Engineer: The target is a bacterial helix-turn-helix domain protein: MKAARLETSPRLQRVLDYLSDGREHSTLDIVVGASVCAVNSCIAELRANGYHITCRREGDVWLYRLVARAEAA

The starting binder is an antibody Fv: VH: EVQLVESGGGLVKPGGSLRLSCAASGFTFSRVAMHWVRQAPGKGLEWVSSINYIGLRTYYADSVKGRFTISRDNSGNSLFLQMNSLRVEDTAVYYCARDADAGDEDLGGVGMLNWGQGTLVTVSS VL: QSVLTQTPSASGTPGQRVTISCSGSRSFFGTNSIYWFQQFPGAAPQLLIYRNTNRLSGVPARFSGSKSDTSASLAISGLRSEDEAHYYCAAYDRFSKREVFGGGTKVTVL

Modelled complex:
């Protein structure tokens, strides 16, 4: 999959900003808080841009958390 | 062993300023979000401010926004709270607290895992 | 008014089960995980329960947490005199990006 460049993607910038508290957020939290539709794609593209984002399941929800920025991309 | 030691508390008049410090040891300080939480005498816990380790974003309770500034020095393993324009209602014991290490597979994202002993701030005429 | 509301006190005799409640809106509880802290007189709070039900390592099994749509509970089974303390529920509000504490519950061992 070809990831969008972060610096030219307002949707990726919104998701990154939203996750920058370093806390856990569900898919729905990200939809609402970052105003995006395709959360899975956004997460995959951020990972391709070098961001370390963990994911764990709690019941029926997936919880995402930004752990760190990767070194230079 | 994780240790958090607050200092800088004392007596100050309304409108004055005070700077609190929290010395951290026993963990990788730069991978951990930090918090200040206060407790007025005989009252409950009140969150004051937080600072993360990603982009050093800061967050404040409405009651202190514009008057207090949280900061950190990762090379010196220290957390700070600059308190300006102090009011009588700011009188409290101030605790620093840390989150779990961000990379911890089990506890990552868990807040306020360890606390210091607190430092007393008294704002009085 | 607090986002998280706790009853101010609870009591029991040694060996009894004491339950402490923490309530809030359905939207808040549906979104945010609940933490529980124990605070002895003159001491800092200590984390007991995270992610609604998980005991921190070293916390006795007689402490248990649970959560419903609008409330959370901390239960202390087999109450002991050393359990006399204040107990606080707390949460991180993901949207406002604020930590929130309940008002606290004083547990008295009779």
């Amino acid at each position: 999959m070809k990831a969008a460049r972060l610096e030219t993607s307002p949707r990726l910038q919104r998701v990154l900003d939203y996750l920058s508290d370093g806390r856990e957020h569900s898919t729905l939290d990200i939809v609402v808080g970052a105003s995006v539709c395709a959360v899975n794609s956004c997460i995959a593209e951020l990972r391709a841009n070098g961001y370390h984002i963990t994911c764990r399941r709690e019941g029926d929800v997936w919880l995402y958390r930004l752990v760190a920025r990767a070194e230079a991309a | 062993e994780v240790q958090l030691v607050e200092s800088g508390g004392g007596l100050v008049k309304p409108g004055g300023s005070l700077r609190l410090s929290c010395a951290a040891s026993g963990f990788t300080f730069s991978r951990v979000a930090m918090h200040w939480v206060r407790q007025a005498p005989g009252k409950g816990l009140e969150w004051v401010s937080s600072i993360n380790y990603i982009g050093l974003r800061t967050y404040y309770a409405d009651s202190v926004k514009g008057r207090f500034t949280i900061s950190r020095d990762n090379s010196g393993n220290s957390l700070f709270l600059q308190m300006n324009s102090l009011r009588v209602e700011d009188t409290a014991v101030y605790y620093c607290a840390r989150d779990a290490d961000a990379g911890d597979e089990d506890l990552g994202g868990v807040g306020m895992l360890n606390w210091g002993q607190g430092t007393l701030v008294t704002v009085s005429s | 008014q607090s986002v998280l509301t706790q009853t101010p006190s609870a009591s029991g005799t040694p060996g009894q089960r004491v339950t402490i409640s923490c309530s809030g809106s359905r939207s808040f509880f549906g979104t945010n995980s609940i933490y529980w802290f124990q605070q002895f007189p003159g001491a800092a709070p200590q984390l007991l329960i995270y992610r609604n039900t998980n005991r921190l390592s070293g916390v006795p099994a007689r402490f248990s947490g649970s959560k419903s749509d609008t409330s959370a509970s901390l239960a202390i089974s087999g109450l002991r005199s050393e359990d006399e303390a204040h107990y606080y529920c707390a949460a991180y509000d993901r949207f406002s990006k604020r930590e929130v504490f309940g008002g606290g519950t004083k547990v008295t061992v009779l």

Where do they meet?

Analyst: The site runs from a helix carrying target Asp17 and Tyr18, through the Asp21 to His25 loop, to a helix carrying Asp29 and Val32, with the strand around Arg65 and Val67 alongside. I mark binder residues HC or LC for heavy or light chain, numbered sequentially along each; unmarked residues are the target's. All structures and effects here come from computation, not experiment.

Engineer: What does the candidate HC I54P + D99Y + G109N do?

Analyst: It scores far below the starting design, our reference. HC Ile54 originally rests against Leu66 and Val67, while HC Asp99 and Gly109 graze Arg23. The candidate cannot be placed reliably on the target, so its contacts are unknown and no single mutation can be blamed.

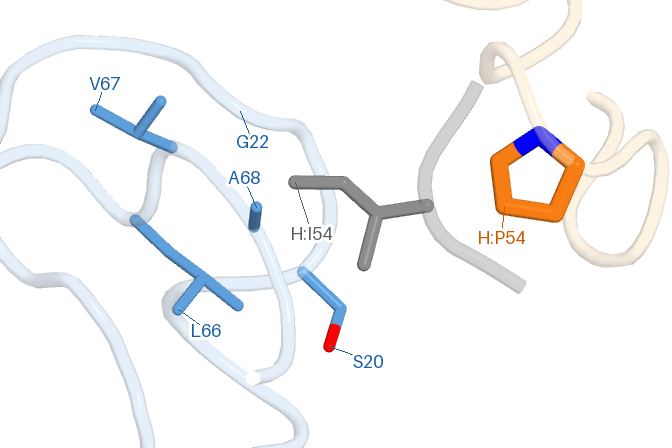
HC I54P overlaid on the reference pose near Leu66 and Val67, with the old side chain gray, the new one orange and target residues blue. Here and below, any dashes link polar atoms that lie close in one sampled model; only those that persist from model to model count as bonds in the text.

Engineer: And LC S33E alone?

Analyst: Computed binding goes down. LC Ser33 has no stable target contact, and the glutamate version has an uncertain pose. Repulsion from nearby Glu24 and Glu58 is possible, but the contacts don't establish it.

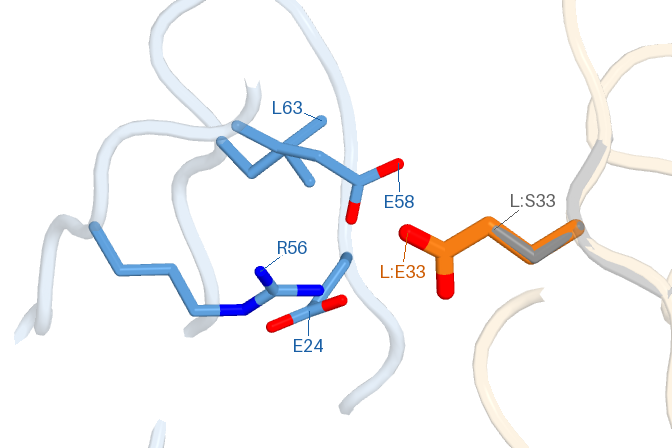
LC S33E overlaid on the reference pose near Glu24, Arg56 and Glu58.

Engineer: What about HC D99R + LC Y92L?

Analyst: That is predicted to be strongly deleterious, and no dependable pose emerges. LC Tyr92 lies against Asp21 and Arg23 and hydrogen-bonds to Asp21, which leucine's side chain cannot do. HC Arg99 would also bring positive charge toward Arg23. Either could contribute.

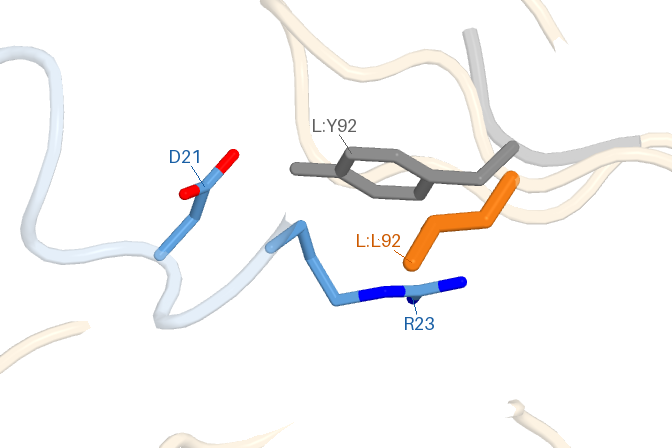
LC Y92L overlaid on the reference pose beside Asp21 and Arg23.

Engineer: Suppose the acid gets longer, with HC D99E?

Analyst: It is predicted to be neutral. Glutamate turns a glancing contact with Arg23 into a salt bridge, but LC Phe95 loses Val32, perhaps offsetting the gain. The reference stays.

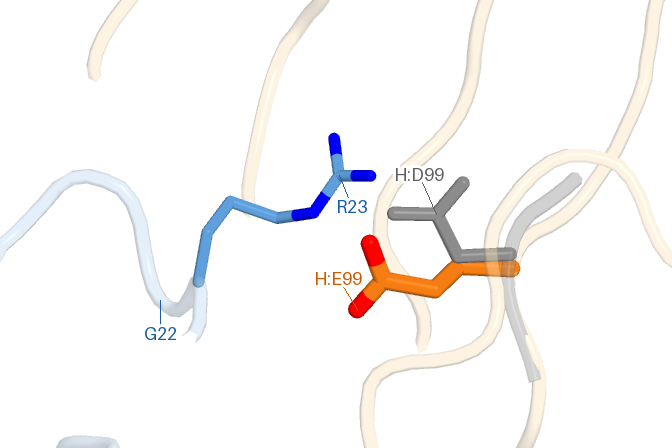
HC D99E beside Gly22 and Arg23.

Engineer: How does HC N52Y + Y53F fare?

Analyst: It scores above the reference and replaces it. HC Asn52 gives up a hydrogen bond to the Ser20 backbone, and the tyrosine lies against Ser20 and Asp21. HC Phe53 meets Gly22, whereas HC Tyr53 touches Val67 and bonds to its backbone. Ring contact with this loop may be worth more than those polar bonds, though the two mutations cannot be separated.

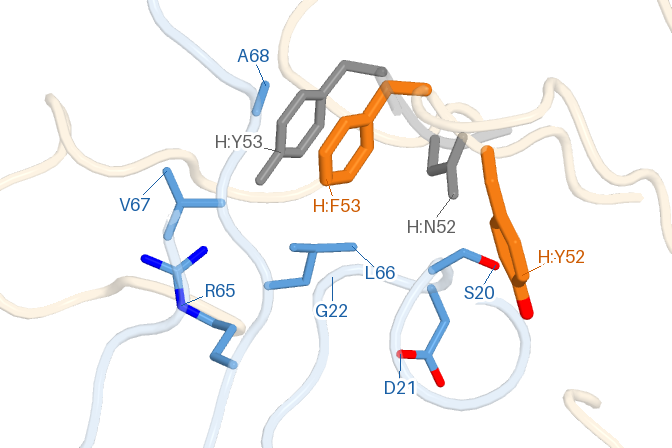
HC N52Y + Y53F with Ser20, Asp21, Gly22 and Val67.

Engineer: From there, HC A33V + LC F95I?

Analyst: Computed binding drops sharply. HC Val33 makes fuller contact with Asp21 than alanine does, but HC Phe53 loses Gly22. LC Phe95 spans Tyr18, Asp29, Val32 and Gly33 in the reference, whereas isoleucine only brushes Tyr18. I suspect that patch needs a broad ring, although the valine may share the blame.

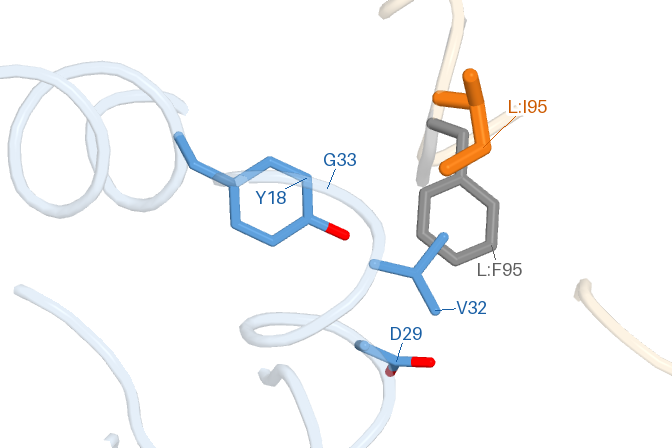
LC F95I with Tyr18, Asp29, Val32 and Gly33.

Engineer: What happens with HC G55L?

Analyst: It is predicted to improve binding, and becomes the reference. Glycine has no lasting contact here, while leucine reaches Leu16, Asp17 and Ser20. LC Arg94 also bonds to the Glu24 backbone, and LC Arg51 moves near the like-charged Arg65. The likely benefit is that leucine covers previously unused helix surface.

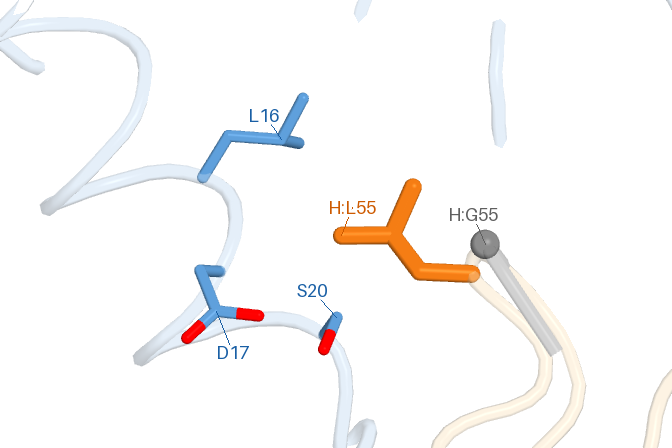
HC G55L beside Leu16, Asp17 and Ser20.

Engineer: Then HC L55Y + LC F95S?

Analyst: This candidate scores well below the reference. HC Tyr55 keeps Leu16 and Asp17 but misses Ser20, and LC Ser95 leaves the phenylalanine's whole patch uncovered. HC Ala102 also loses its backbone bond to Arg65. The missing ring is a plausible cause, but it is not isolated.

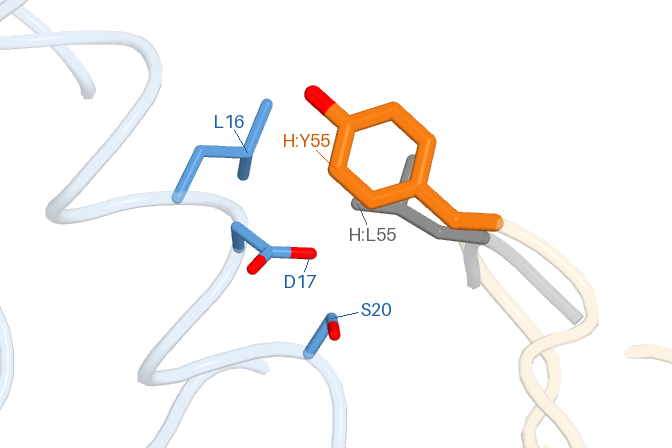
HC L55Y beside Leu16, Asp17 and Ser20.

Engineer: And HC Y52R + D99Y + LC Y92E?

Analyst: They are predicted to impair binding severely, leaving no trustworthy pose. In the reference, HC Tyr52 and LC Tyr92 both contact Asp21, and HC Asp99 now forms a salt bridge with Arg23. The candidate removes those rings and that acid, and may put a glutamate against Asp21, so several explanations fit.

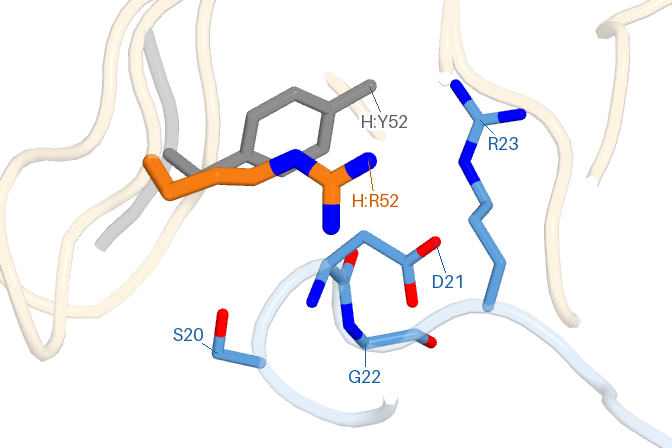
HC Y52R overlaid on the reference pose near Ser20, Asp21 and Arg23.

Engineer: What of HC L55V + G108D + G109Y?

Analyst: It scores about level with the reference, which stays. The pose shifts, and HC Val55 retains only Leu16. HC Asp108 loses the glycine's backbone bond to Arg65, and LC Arg51 loses its salt bridge with Glu24. In return, HC Tyr109 settles against Gly22 and Arg23, which glycine only skims, and LC Tyr35 bonds to Arg23. Gains and losses appear to cancel.

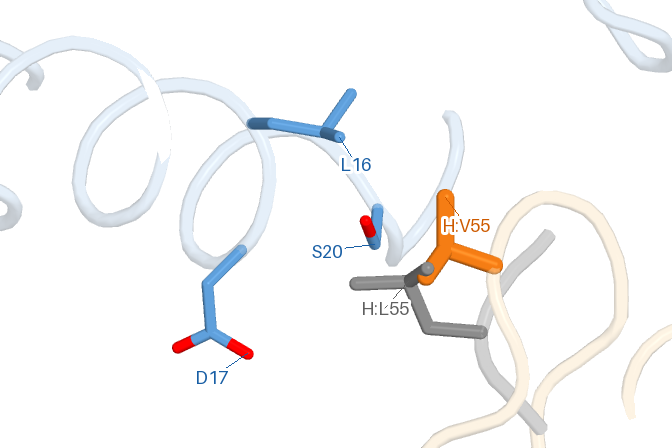
HC L55V with Leu16, Asp17 and Ser20.

Engineer: How about HC A102F + G111D + LC F95Y?

Analyst: Computed binding hardly changes, so none is kept. HC Phe102 trades alanine's backbone bond to Arg65 for contact with Gly22, Arg23 and Arg65. HC Asp111 adds a salt bridge to Arg23. LC Tyr95 covers the same patch as phenylalanine and bonds to Asp29, consistent with a ring suiting that spot. However, HC Phe53, Ile54 and Leu55 lose Gly22, Ser20 and Asp17 respectively, which may erase the gains.

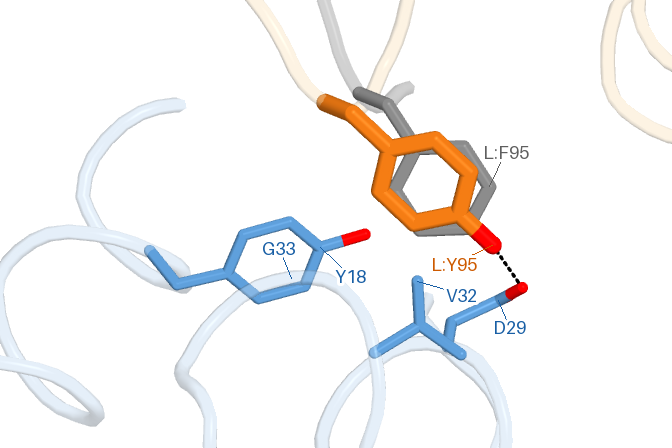
LC F95Y with Tyr18, Asp29, Val32 and Gly33.

Engineer: What follows from LC R51Y + K97A?

Analyst: A large fall in computed binding. LC Arg51 pairs with Glu24, despite sitting near Arg56 and Arg65. LC Lys97 pairs with Asp21, lies along Tyr18 and bonds to its backbone. Neither replacement holds any contact, so relieving the repulsion apparently cannot make up for losing both residues' interactions.

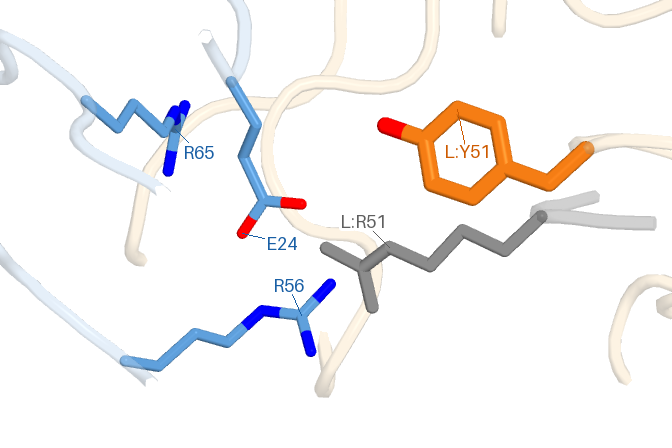
LC R51Y with Glu24, Arg56 and Arg65.

Engineer: And HC R57K + LC Y92M + R94Y?

Analyst: That is predicted to be highly deleterious. HC Lys57 preserves the salt bridge to Asp17. LC Met92 keeps Arg23 but loses Asp21, including the hydrogen bond. LC Tyr94 still touches His25 and Asp29, but lacks arginine's salt bridge to Asp29 and bond to the Glu24 backbone. The polar losses on LC are the likelier cause.

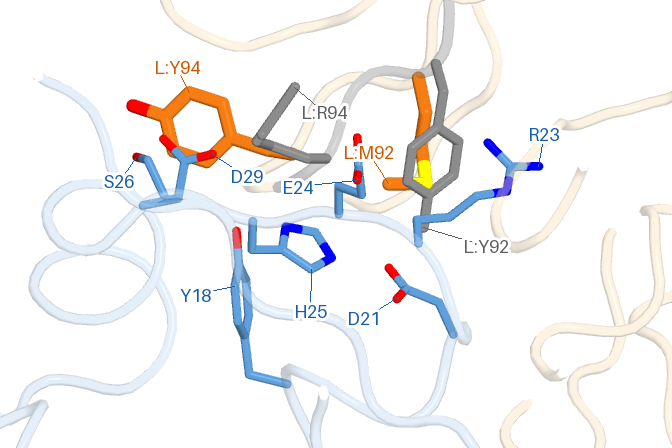
LC Y92M + R94Y with Asp21, Arg23, Glu24, His25 and Asp29.

Engineer: Does LC N52F change anything?

Analyst: It is predicted to be neutral and is not kept. Neither asparagine nor phenylalanine engages the target consistently, so the added ring seems to have nothing to cover.

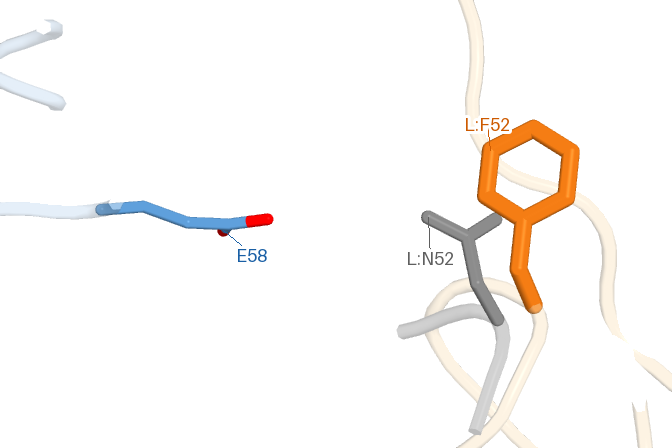
LC N52F near Glu58.

Engineer: What about HC L55V by itself?

Analyst: Alone, it scores far below the reference. Valine touches Leu16 and Ser20 but not Asp17. HC Ile54 leaves Ser20 for Tyr51, Val67 and Ala68, and HC Phe53 loses Gly22. The shorter side chain may reseat this whole binder loop. That suggests HC G108D + G109Y compensate for valine in the earlier candidate.

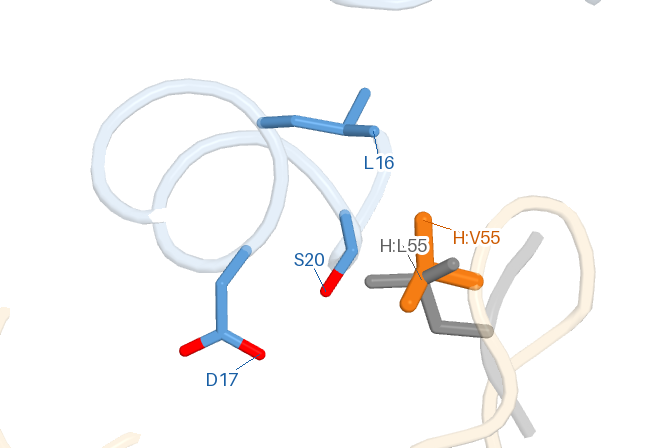
HC L55V beside Leu16, Asp17 and Ser20.

Engineer: How does HC A102P + V110I + LC Y35Q do?

Analyst: It is predicted to be beneficial, and becomes the reference. HC Pro102 keeps alanine's backbone bond to Arg65 while adding contact with Gly22 and Val67, and HC Ile54 gains Ala68. HC position 110 has no persistent contact either way, and LC Gln35 gives up a faint one with Arg23. LC Arg94 loses its Glu24 bond. Proline's snug fit is the most visible explanation, but no candidate tests it alone.

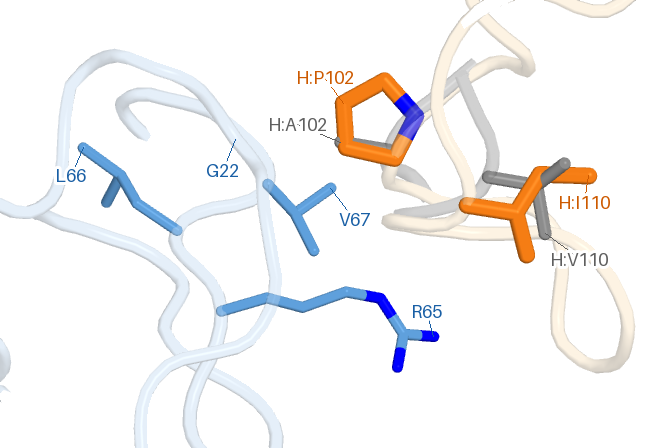
HC A102P + V110I with Gly22, Arg65 and Val67.

Engineer: And HC G111D + LC R94K?

Analyst: Computed binding is essentially unchanged, so the reference stays. HC Asp111 forms a salt bridge with Arg23, which glycine only grazes. LC Lys94 keeps the Asp29 salt bridge but loses His25. The pose shifts, pairing HC Arg31 with Glu71 while HC Phe53, Ile54 and Leu55 again lose Gly22, Ser20 and Asp17. The new charge pairs seem only to balance the lost packing.

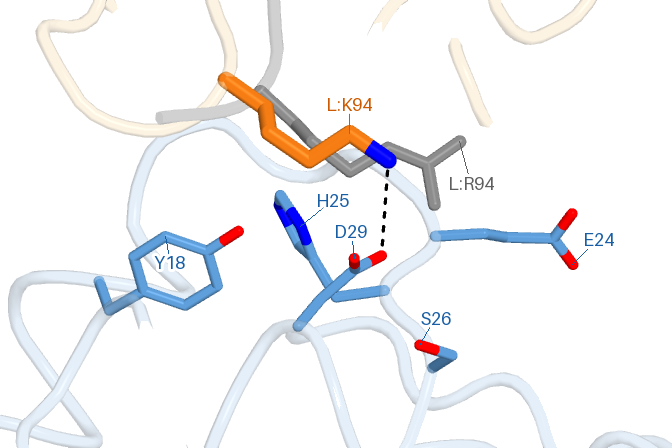
LC R94K with Glu24, His25 and Asp29.

Engineer: Which design is best overall?

Analyst: The one carrying HC N52Y + Y53F + G55L + A102P + V110I + LC Y35Q. It scores far above the start, with a confidently predicted interface: VH: EVQLVESGGGLVKPGGSLRLSCAASGFTFSRVAMHWVRQAPGKGLEWVSSIYFILLRTYYADSVKGRFTISRDNSGNSLFLQMNSLRVEDTAVYYCARDADPGDEDLGGIGMLNWGQGTLVTVSS VL: QSVLTQTPSASGTPGQRVTISCSGSRSFFGTNSIQWFQQFPGAAPQLLIYRNTNRLSGVPARFSGSKSDTSASLAISGLRSEDEAHYYCAAYDRFSKREVFGGGTKVTVL

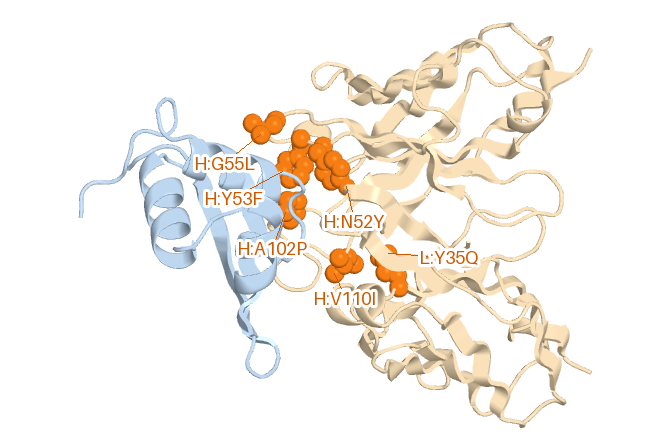
The final complex, with the target pale blue, the binder pale orange and side chains that differ from the start as orange spheres.

Engineer: So what does this target want from a binder?

Analyst: The predictions favor close packing around Ser20 to Gly22, surrounded by matched charges. That means aromatic rings at HC 52 and 53, isoleucine at HC 54, leucine at HC 55 against the helix, and probably proline at HC 102. LC 92 suits a tyrosine that bonds to Asp21, and LC 95 an aromatic ring spanning Tyr18 to Gly33.

They also favor keeping positive side chains at HC 57, LC 97, LC 51 and LC 94, facing Asp17, Asp21, Glu24 and Asp29 respectively, and acids at HC 99 and LC 99 facing Arg23. Much of this rests on combined mutations or on contacts alone.

Avoid shortening HC Leu55 on its own, putting glutamate at LC 33, or stripping away those rings and charge partners. Candidates that add salt bridges while losing packing elsewhere show no predicted gain.